User: The target is the flagellar protein FliT from Propionivibrio: MEIERQYLAALDLTHQMVIAAGTQDWETLTGLEKLRAERIAATPSIASLTSSLEPALARRIATIITEIERENVEILEQIQAWQKHARILLRLDKSEPLPERQQ

The starting nanobody, numbered sequentially along its chain, is: QVQLVETGGGLVQAGGSLRLSCAASGNIRHIRSMGWFRQAPGKQRELVAAINLVGSTNYADSVKGRFTISRDNTKGSVYLQMNSLKPEDTAVYYCAADDNYLLSDDPDYWGRGTQVTVSS

Folding the sequences together gives this model.
Amino acid sequence: MEIERQYLAALDLTHQMVIAAGTQDWETLTGLEKLRAERIAATPSIASLTSSLEPALARRIATIITEIERENVEILEQIQAWQKHARILLRLDKSEPLPERQQ
Amino acid sequence: QVQLVETGGGLVQAGGSLRLSCAASGNIRHIRSMGWFRQAPGKQRELVAAINLVGSTNYADSVKGRFTISRDNTKGSVYLQMNSLKPEDTAVYYCAADDNYLLSDDPDYWGRGTQVTVSS
């Protein structure tokens, strides 16, 4: 399935982003985000295709989207946890700050 | 650590069927895909079939329509139903598992393999 594989590729990039965030590899995370954005931009919208998709395929794609959303939440939680830790370190002792996308 | 154990191999006549089973144990929470590779003597190991947590499957062209991969979500087991077997299917079949949704060419975990021999 071409469309299913496009969504799976986005999910796989998202999962790699979870791993990168969990190991505080922010440079890799940023690169993966850019690749994922390019992949998503090239992927047809599920809304534009849902009426033509076989029900089993549509259900699998919906499951993939739900899993991407779940892993996005995990990525954000890892970023927020690191930001909280970094604020504590900066108040108590000066250290080399890690790059953050909006700091 | 993940351990993979294959069962169901054996000797079968051409045109016959076999069902391979792979049981995963240990820390299986991180496994996103599982599948089967095979290696005949003197040949490179090749992907036969894969399935992932979202139910997507992939097959080698040489087995499409004859082999079916399935997953038992309650047991963490993966199965390969092999129908219309040919002598060319003779190989050691390996269960493999990975922390990627698309099973890679070099998965993180491997089973010990089970021999499938198809006689003419």
């Amino acid at each position: 399935m071409e469309i299913e594989r496009q969504y799976l590729a986005a999910l796989d990039l998202t999962h790699q982003m979870v791993i990168a965030a969990g190991t505080q590899d922010w440079e890799t995370l940023t690169g993966l985000e850019k690749l994922r954005a390019e992949r998503i931009a090239a992927t047809p919208s599920i809304a534009s295709l849902t009426s033509s998709l076989e029900p089993a395929l549509a259900r699998r794609i919906a499951t993939i989207i739900t899993e991407i959303e779940r892993e996005n939440v995990e990525i954000l939680e890892q970023i927020q946890a690191w930001q909280k830790h970094a604020r504590i370190l900066l108040r108590l002792d000066k250290s080399e700050p890690l790059p953050e996308r909006q700091q | 650590q993940v351990q993979l154990v294959e069962t169901g191999g054996g000797l079968v006549q051409a045109g016959g069927s076999l069902r391979l089973s792979c049981a995963a144990s240990g820390n299986i929470r991180h496994i996103r895909s599982m599948g089967w590779f095979r290696q005949a003597p003197g040949k490179q190991r090749e992907l036969v079939a894969a399935i992932n947590l979202v139910g997507s499957t992939n097959y080698a062209d040489s087995v499409k329509g004859r082999f079916t991969i399935s997953r038992d979500n309650t047991k963490g087991s993966v199965y390969l139903q092999m129908n219309s077997l040919k002598p060319e299917d003779t190989a050691v079949y390996y269960c493999a598992a990975d922390d990627n949704y698309l099973l890679s060419d070099d998965p993180d975990y491997w089973g010990r393999g089970t021999q499938v021999t198809v006689s003419s």

Reply: Every structure and binding effect discussed here is computed, not measured.

User: Can I order Leu53Thr without worrying about losing binding?

Reply: Yes, binding is predicted to improve. Neither leucine nor threonine at this CDR2 position touches the target steadily. The binder's Leu102 gains packing on the target's Ala9, but the contacts don't reveal how the mutation helps. This mutant becomes the reference, the best design so far, on which the next mutant is built.

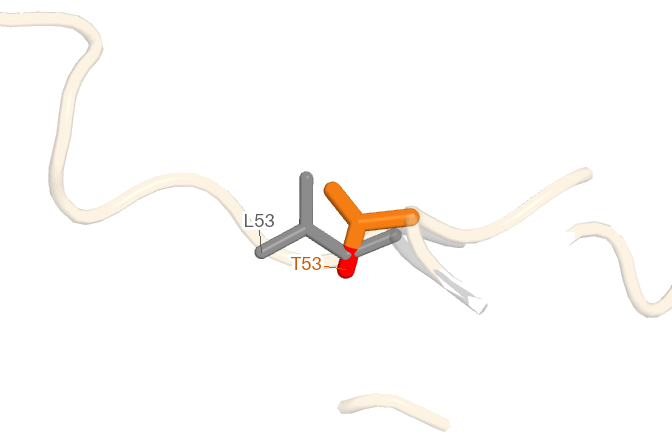
Leu53Thr, with no target residue near enough to draw; close-ups show old side chains in gray, new ones in orange and target residues in blue. Throughout, dashed lines are the polar contacts of just the one model drawn; the text counts only contacts that most of the models share.

User: Before I put Ser56Gly on the order sheet, tell me: does it hurt binding?

Reply: Yes, predicted binding suffers. Ser56, in CDR2, hydrogen-bonds to the target's Glu4 and packs against Glu4 and Leu8. The glycine mutant has no reliable placement on the target, perhaps because it loses that side chain and loosens the loop. Serine stays.

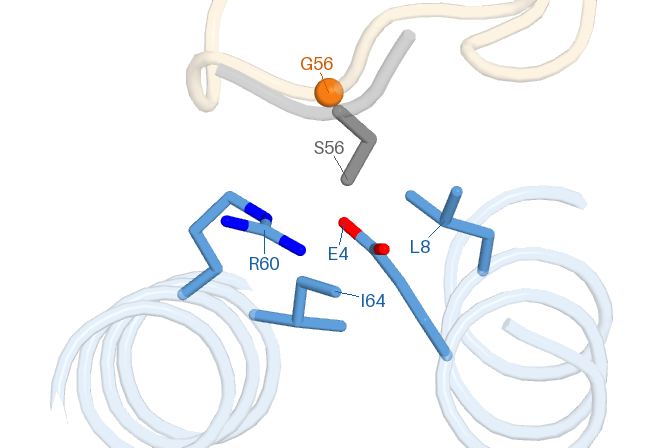
Ser56Gly beside the target's Glu4, Leu8, Arg60 and Ile64.

User: How would Asp99Gln change the binder's engagement with the target?

Reply: It leaves predicted engagement about the same. Asp99, in CDR3, only grazes the target's His15 and Ile19. Glutamine packs on Ile19 and has a backbone-mediated hydrogen bond with His15, but the binder's Leu102 loses contact with the target's Ala9. These changes may cancel out, and the reference keeps aspartate.

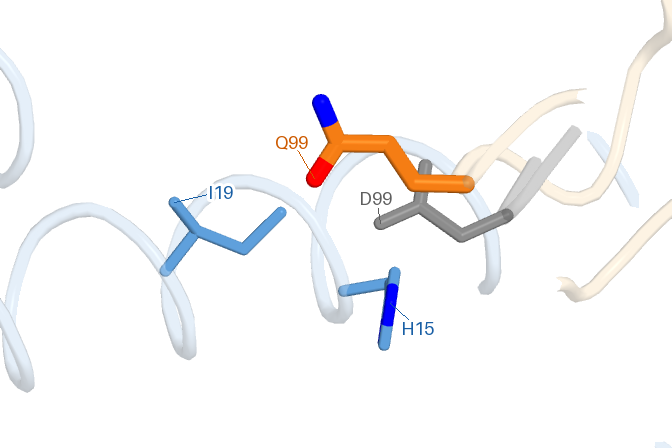
Asp99Gln with the target's His15 and Ile19.

User: Suppose Arg32His were introduced. What would happen to binding?

Reply: It would probably weaken sharply. Arg32, in CDR1, rests against the target's His15, although it also lies near the like-charged Arg70. Histidine is shorter and mostly neutral, and the mutant's position on the target becomes uncertain. Arginine's reach or charge seems to be worth any repulsion, and it stays.

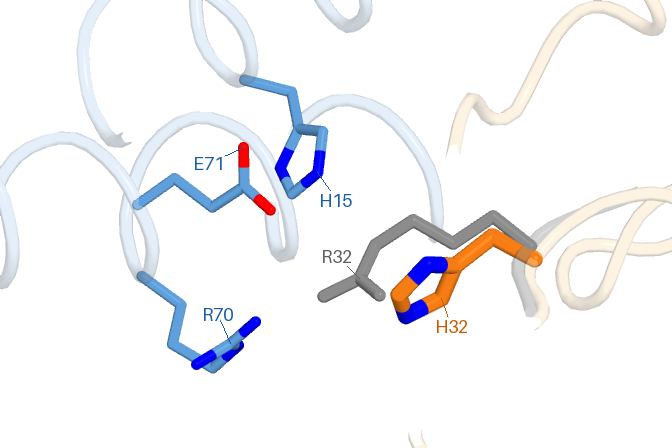
Arg32His laid onto the reference's pose, with the target's His15, Arg70 and Glu71.

User: Do Ser56His, Tyr101Leu and Leu102Ile together make this a weaker binder?

Reply: Yes, a far weaker one in the predictions. In the reference, Ser56 meets the target's Glu4 and Leu8. CDR3's Tyr101 packs on the target's Leu11 and Asp12 and hydrogen-bonds to Glu67, while Leu102 covers Leu8 and Ala9. Both CDR3 residues also have backbone-mediated hydrogen bonds with Asp12. The mutant has no dependable docking arrangement, and the blame can't be assigned to any one mutation. It is set aside.

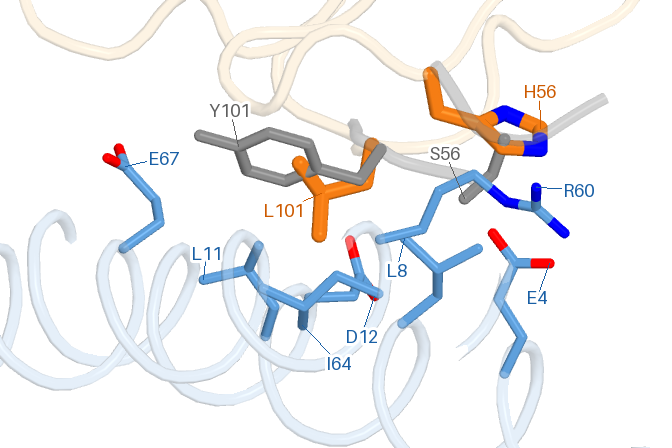
Tyr101Leu and Ser56His among the target's Glu4, Leu8, Leu11, Asp12 and Glu67.

User: Can I order Leu102Phe without worrying about losing binding?

Reply: No, binding likely drops. Phenylalanine still covers the target's Leu8 and Ala9, but it packs against Asp12 where leucine had a backbone-mediated hydrogen bond. The binder's Tyr101 stops packing on Asp12, though it gains a hydrogen bond to the target's Glu71. The ring may be too bulky to let the loop sit properly against this helix. Leucine remains.

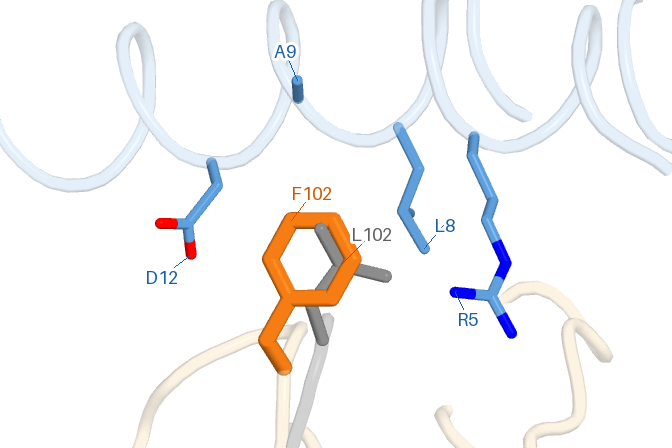
Leu102Phe against the target's Arg5, Leu8, Ala9 and Asp12.

User: Before I put Ser56Arg on the order sheet, does it hurt binding?

Reply: Yes, predicted binding suffers badly. Arginine might seem a natural partner for the target's Glu4, but no convincing complex emerges. Serine's close fit against Glu4 and Leu8 may leave little room for a long, charged side chain. The reference is unchanged.

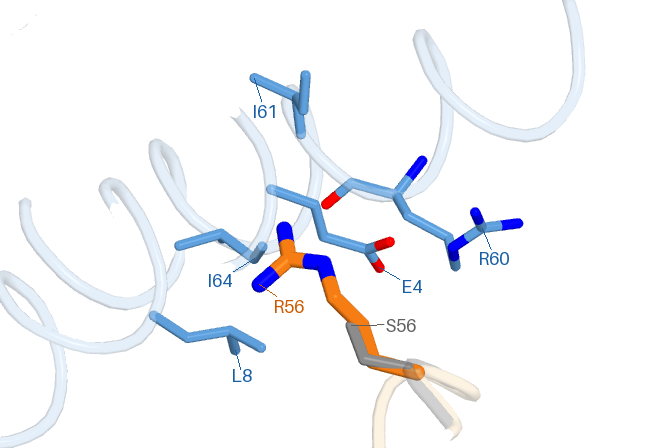
Ser56Arg overlaid on the reference's pose, near the target's Glu4, Leu8, Arg60, Ile61 and Ile64.

User: How would Leu102Ile alone change engagement?

Reply: It strengthens predicted engagement. Isoleucine keeps leucine's packing on the target's Leu8 and Ala9 and the backbone-mediated bond with Asp12, and adds packing on Arg5. The binder's Tyr101 also gains a hydrogen bond to the target's Glu71, though that appeared with phenylalanine too and so is not enough by itself. Branching nearer the backbone seems to suit this helix surface without adding bulk. This mutant is the new reference.

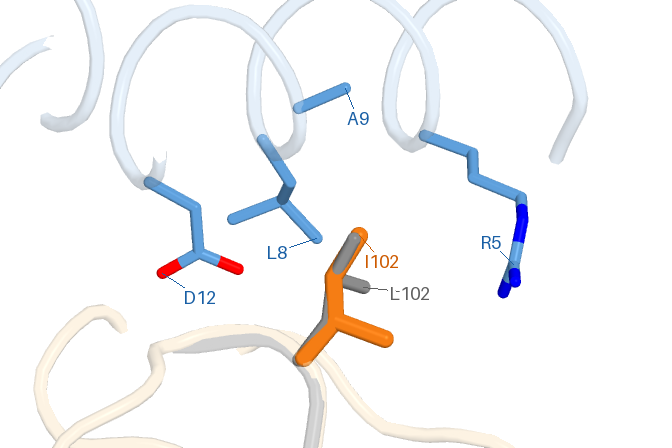
Leu102Ile with the target's Arg5, Leu8, Ala9 and Asp12.

User: Suppose Gly55His, Ser56Thr and Asp99Ile were introduced together. What would happen?

Reply: Binding would likely improve. In CDR2, Gly55 only brushes the target's Arg60, and histidine finds no lasting partner. Thr56 keeps the packing on the target's Leu8 but gives up serine's hydrogen bond to Glu4. Ile99 trades aspartate's hydrogen bond to the target's His15 for nonpolar contact with Ile19.

Meanwhile, the binder's His30, in CDR1, settles against His15 and Ile19, with a backbone-mediated hydrogen bond to His15. Better coverage of that patch could explain the gain, but no single mutation can be credited. All three enter the reference.

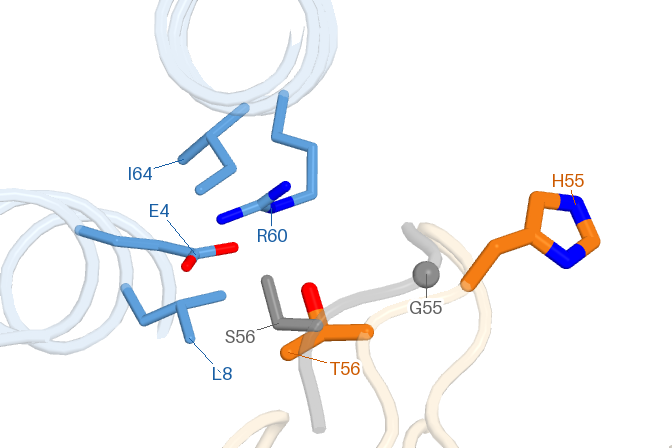
Ser56Thr and Gly55His near the target's Glu4, Leu8, Arg60 and Ile64.

User: Do Arg32His, Val54Lys and Tyr101Lys make this a weaker binder?

Reply: Yes, much weaker, as modelled. In this reference, Arg32 forms a salt bridge with the target's Glu71, and CDR2's Val54 packs on the target's Thr63 and Glu67. Tyr101 lies against the target's Leu11, Asp12, His15 and Glu67, hydrogen-bonding to Glu67 and Glu71. Despite the nearby acids, the lysine-bearing mutant finds no trustworthy fit. The individual effects can't be separated, and none of the mutations is kept.

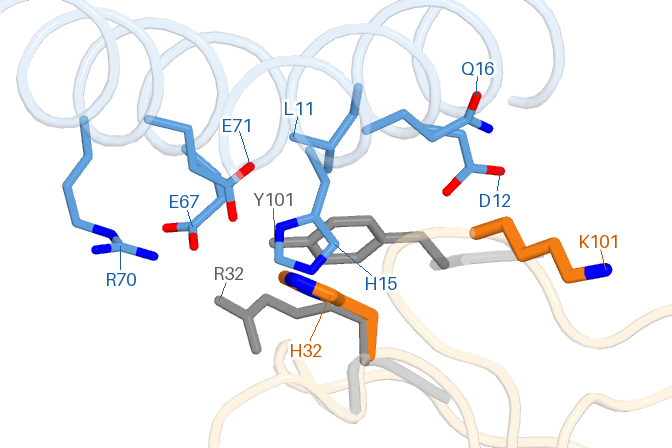
Tyr101Lys and Arg32His placed on the reference's pose, with the target's Leu11, Asp12, His15, Glu67, Arg70 and Glu71.

User: Can I order Thr56Val without worrying about losing binding?

Reply: No, binding likely drops steeply. Valine swaps threonine's hydroxyl for a methyl, still packs on the target's Leu8 and now touches Glu4. The binder's Ile99 gains a backbone-mediated bond with the target's His15, and Ile102 packs on Asp12, but His30 loses its hold on His15 and Ile19.

A hydroxyl may be more comfortable than a methyl beside the charged Glu4. Still, threonine shows no hydrogen bond to the target, so the local contacts don't explain so large a loss. Threonine stays.

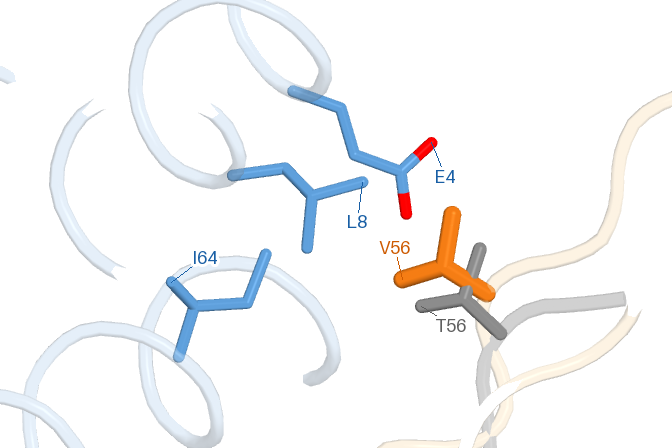
Thr56Val beside the target's Glu4, Leu8 and Ile64.

User: Before I put Val54Arg on the order sheet, does it hurt binding?

Reply: Yes, heavily, according to the prediction. Valine nestles against the target's Thr63 and Glu67, whereas the arginine mutant can't be placed with confidence. This spot probably favors compact, nonpolar packing over a long side chain that could in principle pair with Glu67. Valine is retained.

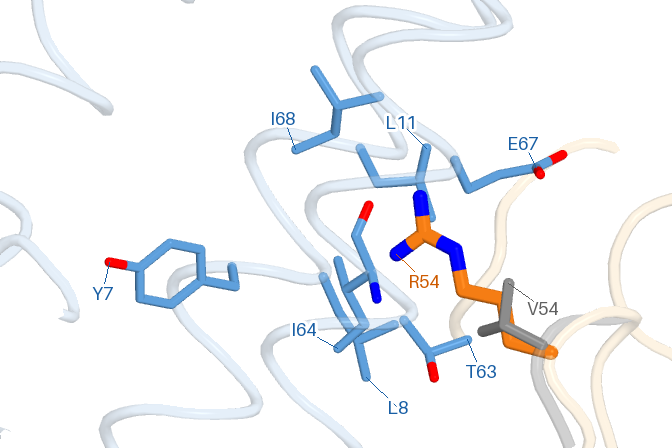
Val54Arg superimposed on the reference's pose, among the target's Tyr7, Leu8, Leu11, Thr63, Ile64 and Glu67.

User: How would Thr56Asp change engagement?

Reply: It weakens predicted engagement. Aspartate preserves the packing on the target's Leu8 but brings a negative charge close to Glu4, so repulsion is a plausible cause. Together with the glycine, arginine and valine mutants, this suggests that position 56 suits a small, uncharged, polar side chain. The reference keeps threonine.

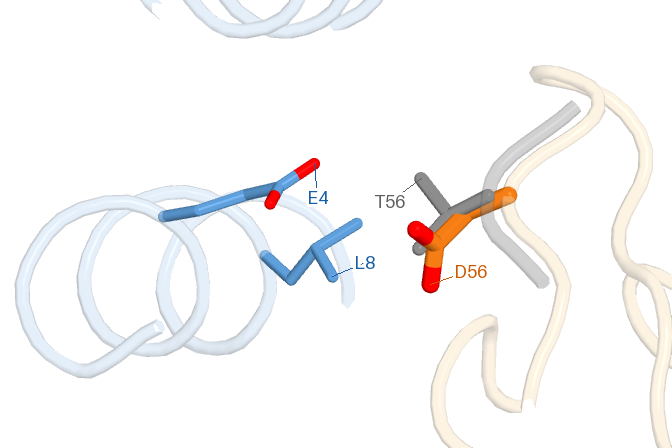
Thr56Asp with the target's Glu4 and Leu8.

User: Suppose Thr56Asn, Tyr101Lys and Ile102Tyr were introduced. What would happen to binding?

Reply: It would probably weaken greatly. These mutations replace Thr56 on the target's Leu8, Tyr101 between Asp12 and Glu67, and Ile102 along Arg5, Leu8 and Ala9. No credible bound arrangement remains. An aromatic ring at 102 echoes the phenylalanine mutant, but any of the three could contribute. None is carried forward.

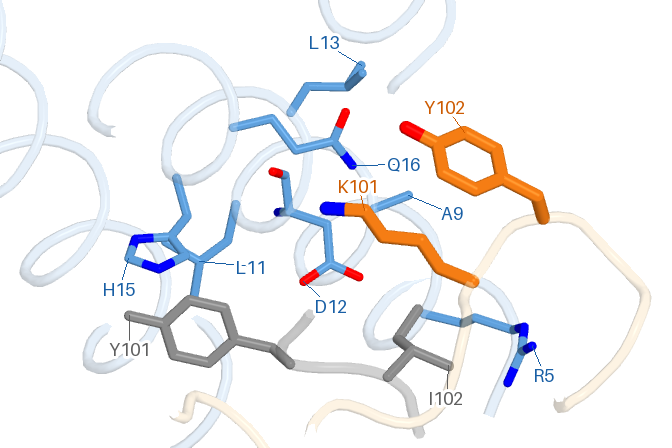
Tyr101Lys and Ile102Tyr laid onto the reference's pose, near the target's Arg5, Ala9, Leu11, Asp12 and His15.

User: Does Tyr101Asn make this a weaker binder?

Reply: Yes, it is expected to be far weaker. Tyrosine packs broadly on the target's Leu11, Asp12, His15 and Glu67, and hydrogen-bonds to Glu67 and Glu71. With asparagine, the binding orientation is unresolved. Although it can form hydrogen bonds, it probably lacks the reach and surface to span these residues. Tyrosine stays.

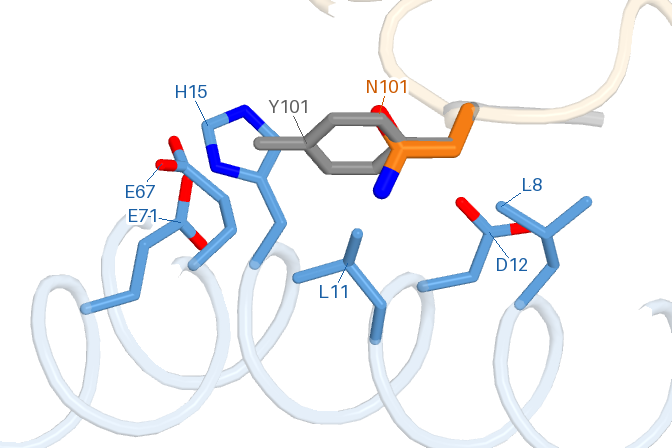
Tyr101Asn overlaid on the reference's pose, with the target's Leu8, Leu11, Asp12, His15, Glu67 and Glu71.

User: Can I order Val54Ala, Thr56Pro and Ile99Met together without losing binding?

Reply: No, binding likely falls a long way. The original residues pack on the target's Thr63 and Glu67, Leu8, and Ile19, respectively, and the mutant has no well-defined position. Alanine offers less surface, proline constrains the backbone and methionine is more flexible, but which matters here is unknown. The reference stands.

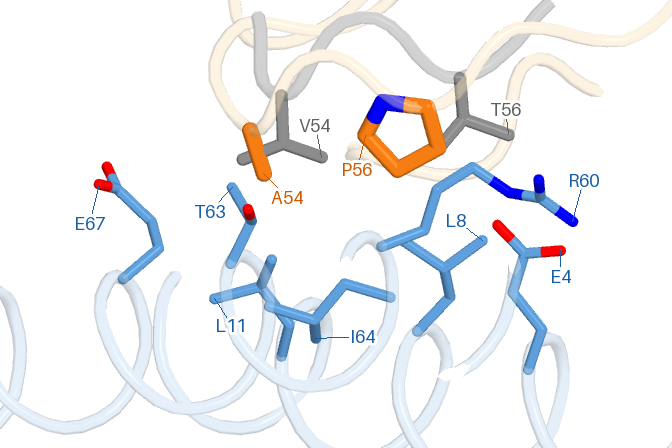
Val54Ala and Thr56Pro near the target's Glu4, Leu8, Thr63, Ile64 and Glu67.

User: Before I put Arg32His on the order sheet for the current reference, does it hurt binding?

Reply: Yes, predicted binding again suffers severely. This time histidine is seen packing on the target's His15, and the like-charge pairing with Arg70 disappears, but so does the salt bridge to Glu71. The binder's His30 also lets go of the target's His15 and Ile19.

New contacts from the binder's Val54, Thr56 and Ile99 to the target's Ile64, Glu4 and His15, respectively, don't compensate. Arginine may help position CDR1 as well as supply charge, and it stays.

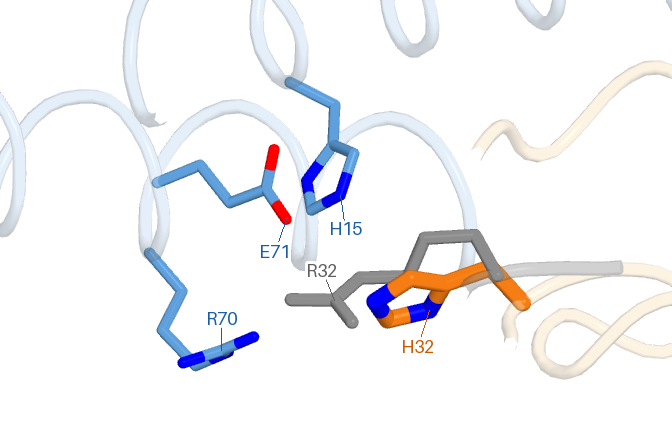
Arg32His with the target's His15, Arg70 and Glu71.

User: Which design comes out best, and what does this target want from a binder?

Reply: The best carries Leu53Thr, Gly55His, Ser56Thr, Asp99Ile and Leu102Ile. It is predicted to bind far better than the starting nanobody, with a moderately confident interface.

Its sequence is: QVQLVETGGGLVQAGGSLRLSCAASGNIRHIRSMGWFRQAPGKQRELVAAINTVHTTNYADSVKGRFTISRDNTKGSVYLQMNSLKPEDTAVYYCAADINYILSDDPDYWGRGTQVTVSS

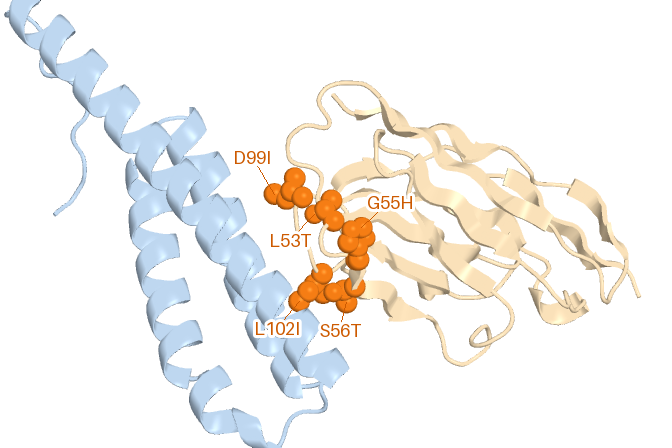
The whole final complex, with the target pale blue, the binder pale orange and side chains that differ from the start as orange spheres.

The predictions favor a binder that covers the nonpolar patches on FliT's helices while satisfying the acids beside them. In CDR3, that means tyrosine at 101, whose ring and hydroxyl can span the target's Leu11, His15, Glu67 and Glu71, and a branched aliphatic residue at 102, preferably isoleucine, over Arg5, Leu8 and Ala9. Both have backbone-mediated bonds with the target's Asp12.

In CDR2, they favor compact valine at 54 against the target's Thr63 and Glu67, and serine or threonine at 56 beside Glu4 and Leu8. In CDR1, they favor arginine at 32, reaching the target's His15 and Glu71. The binder's His30 and Ile99 cover the target's Ile19, while its Arg29 pairs with the target's Glu74 and its Asn100 hydrogen-bonds to Gln16, though these roles are not tested in isolation.

The predictions argue against histidine at 32, arginine at 54, glycine, valine or a charge at 56, a short replacement for Tyr101, and an aromatic ring at 102. A nearby target glutamate is not reason enough to add a long, positive side chain where a small one already fits.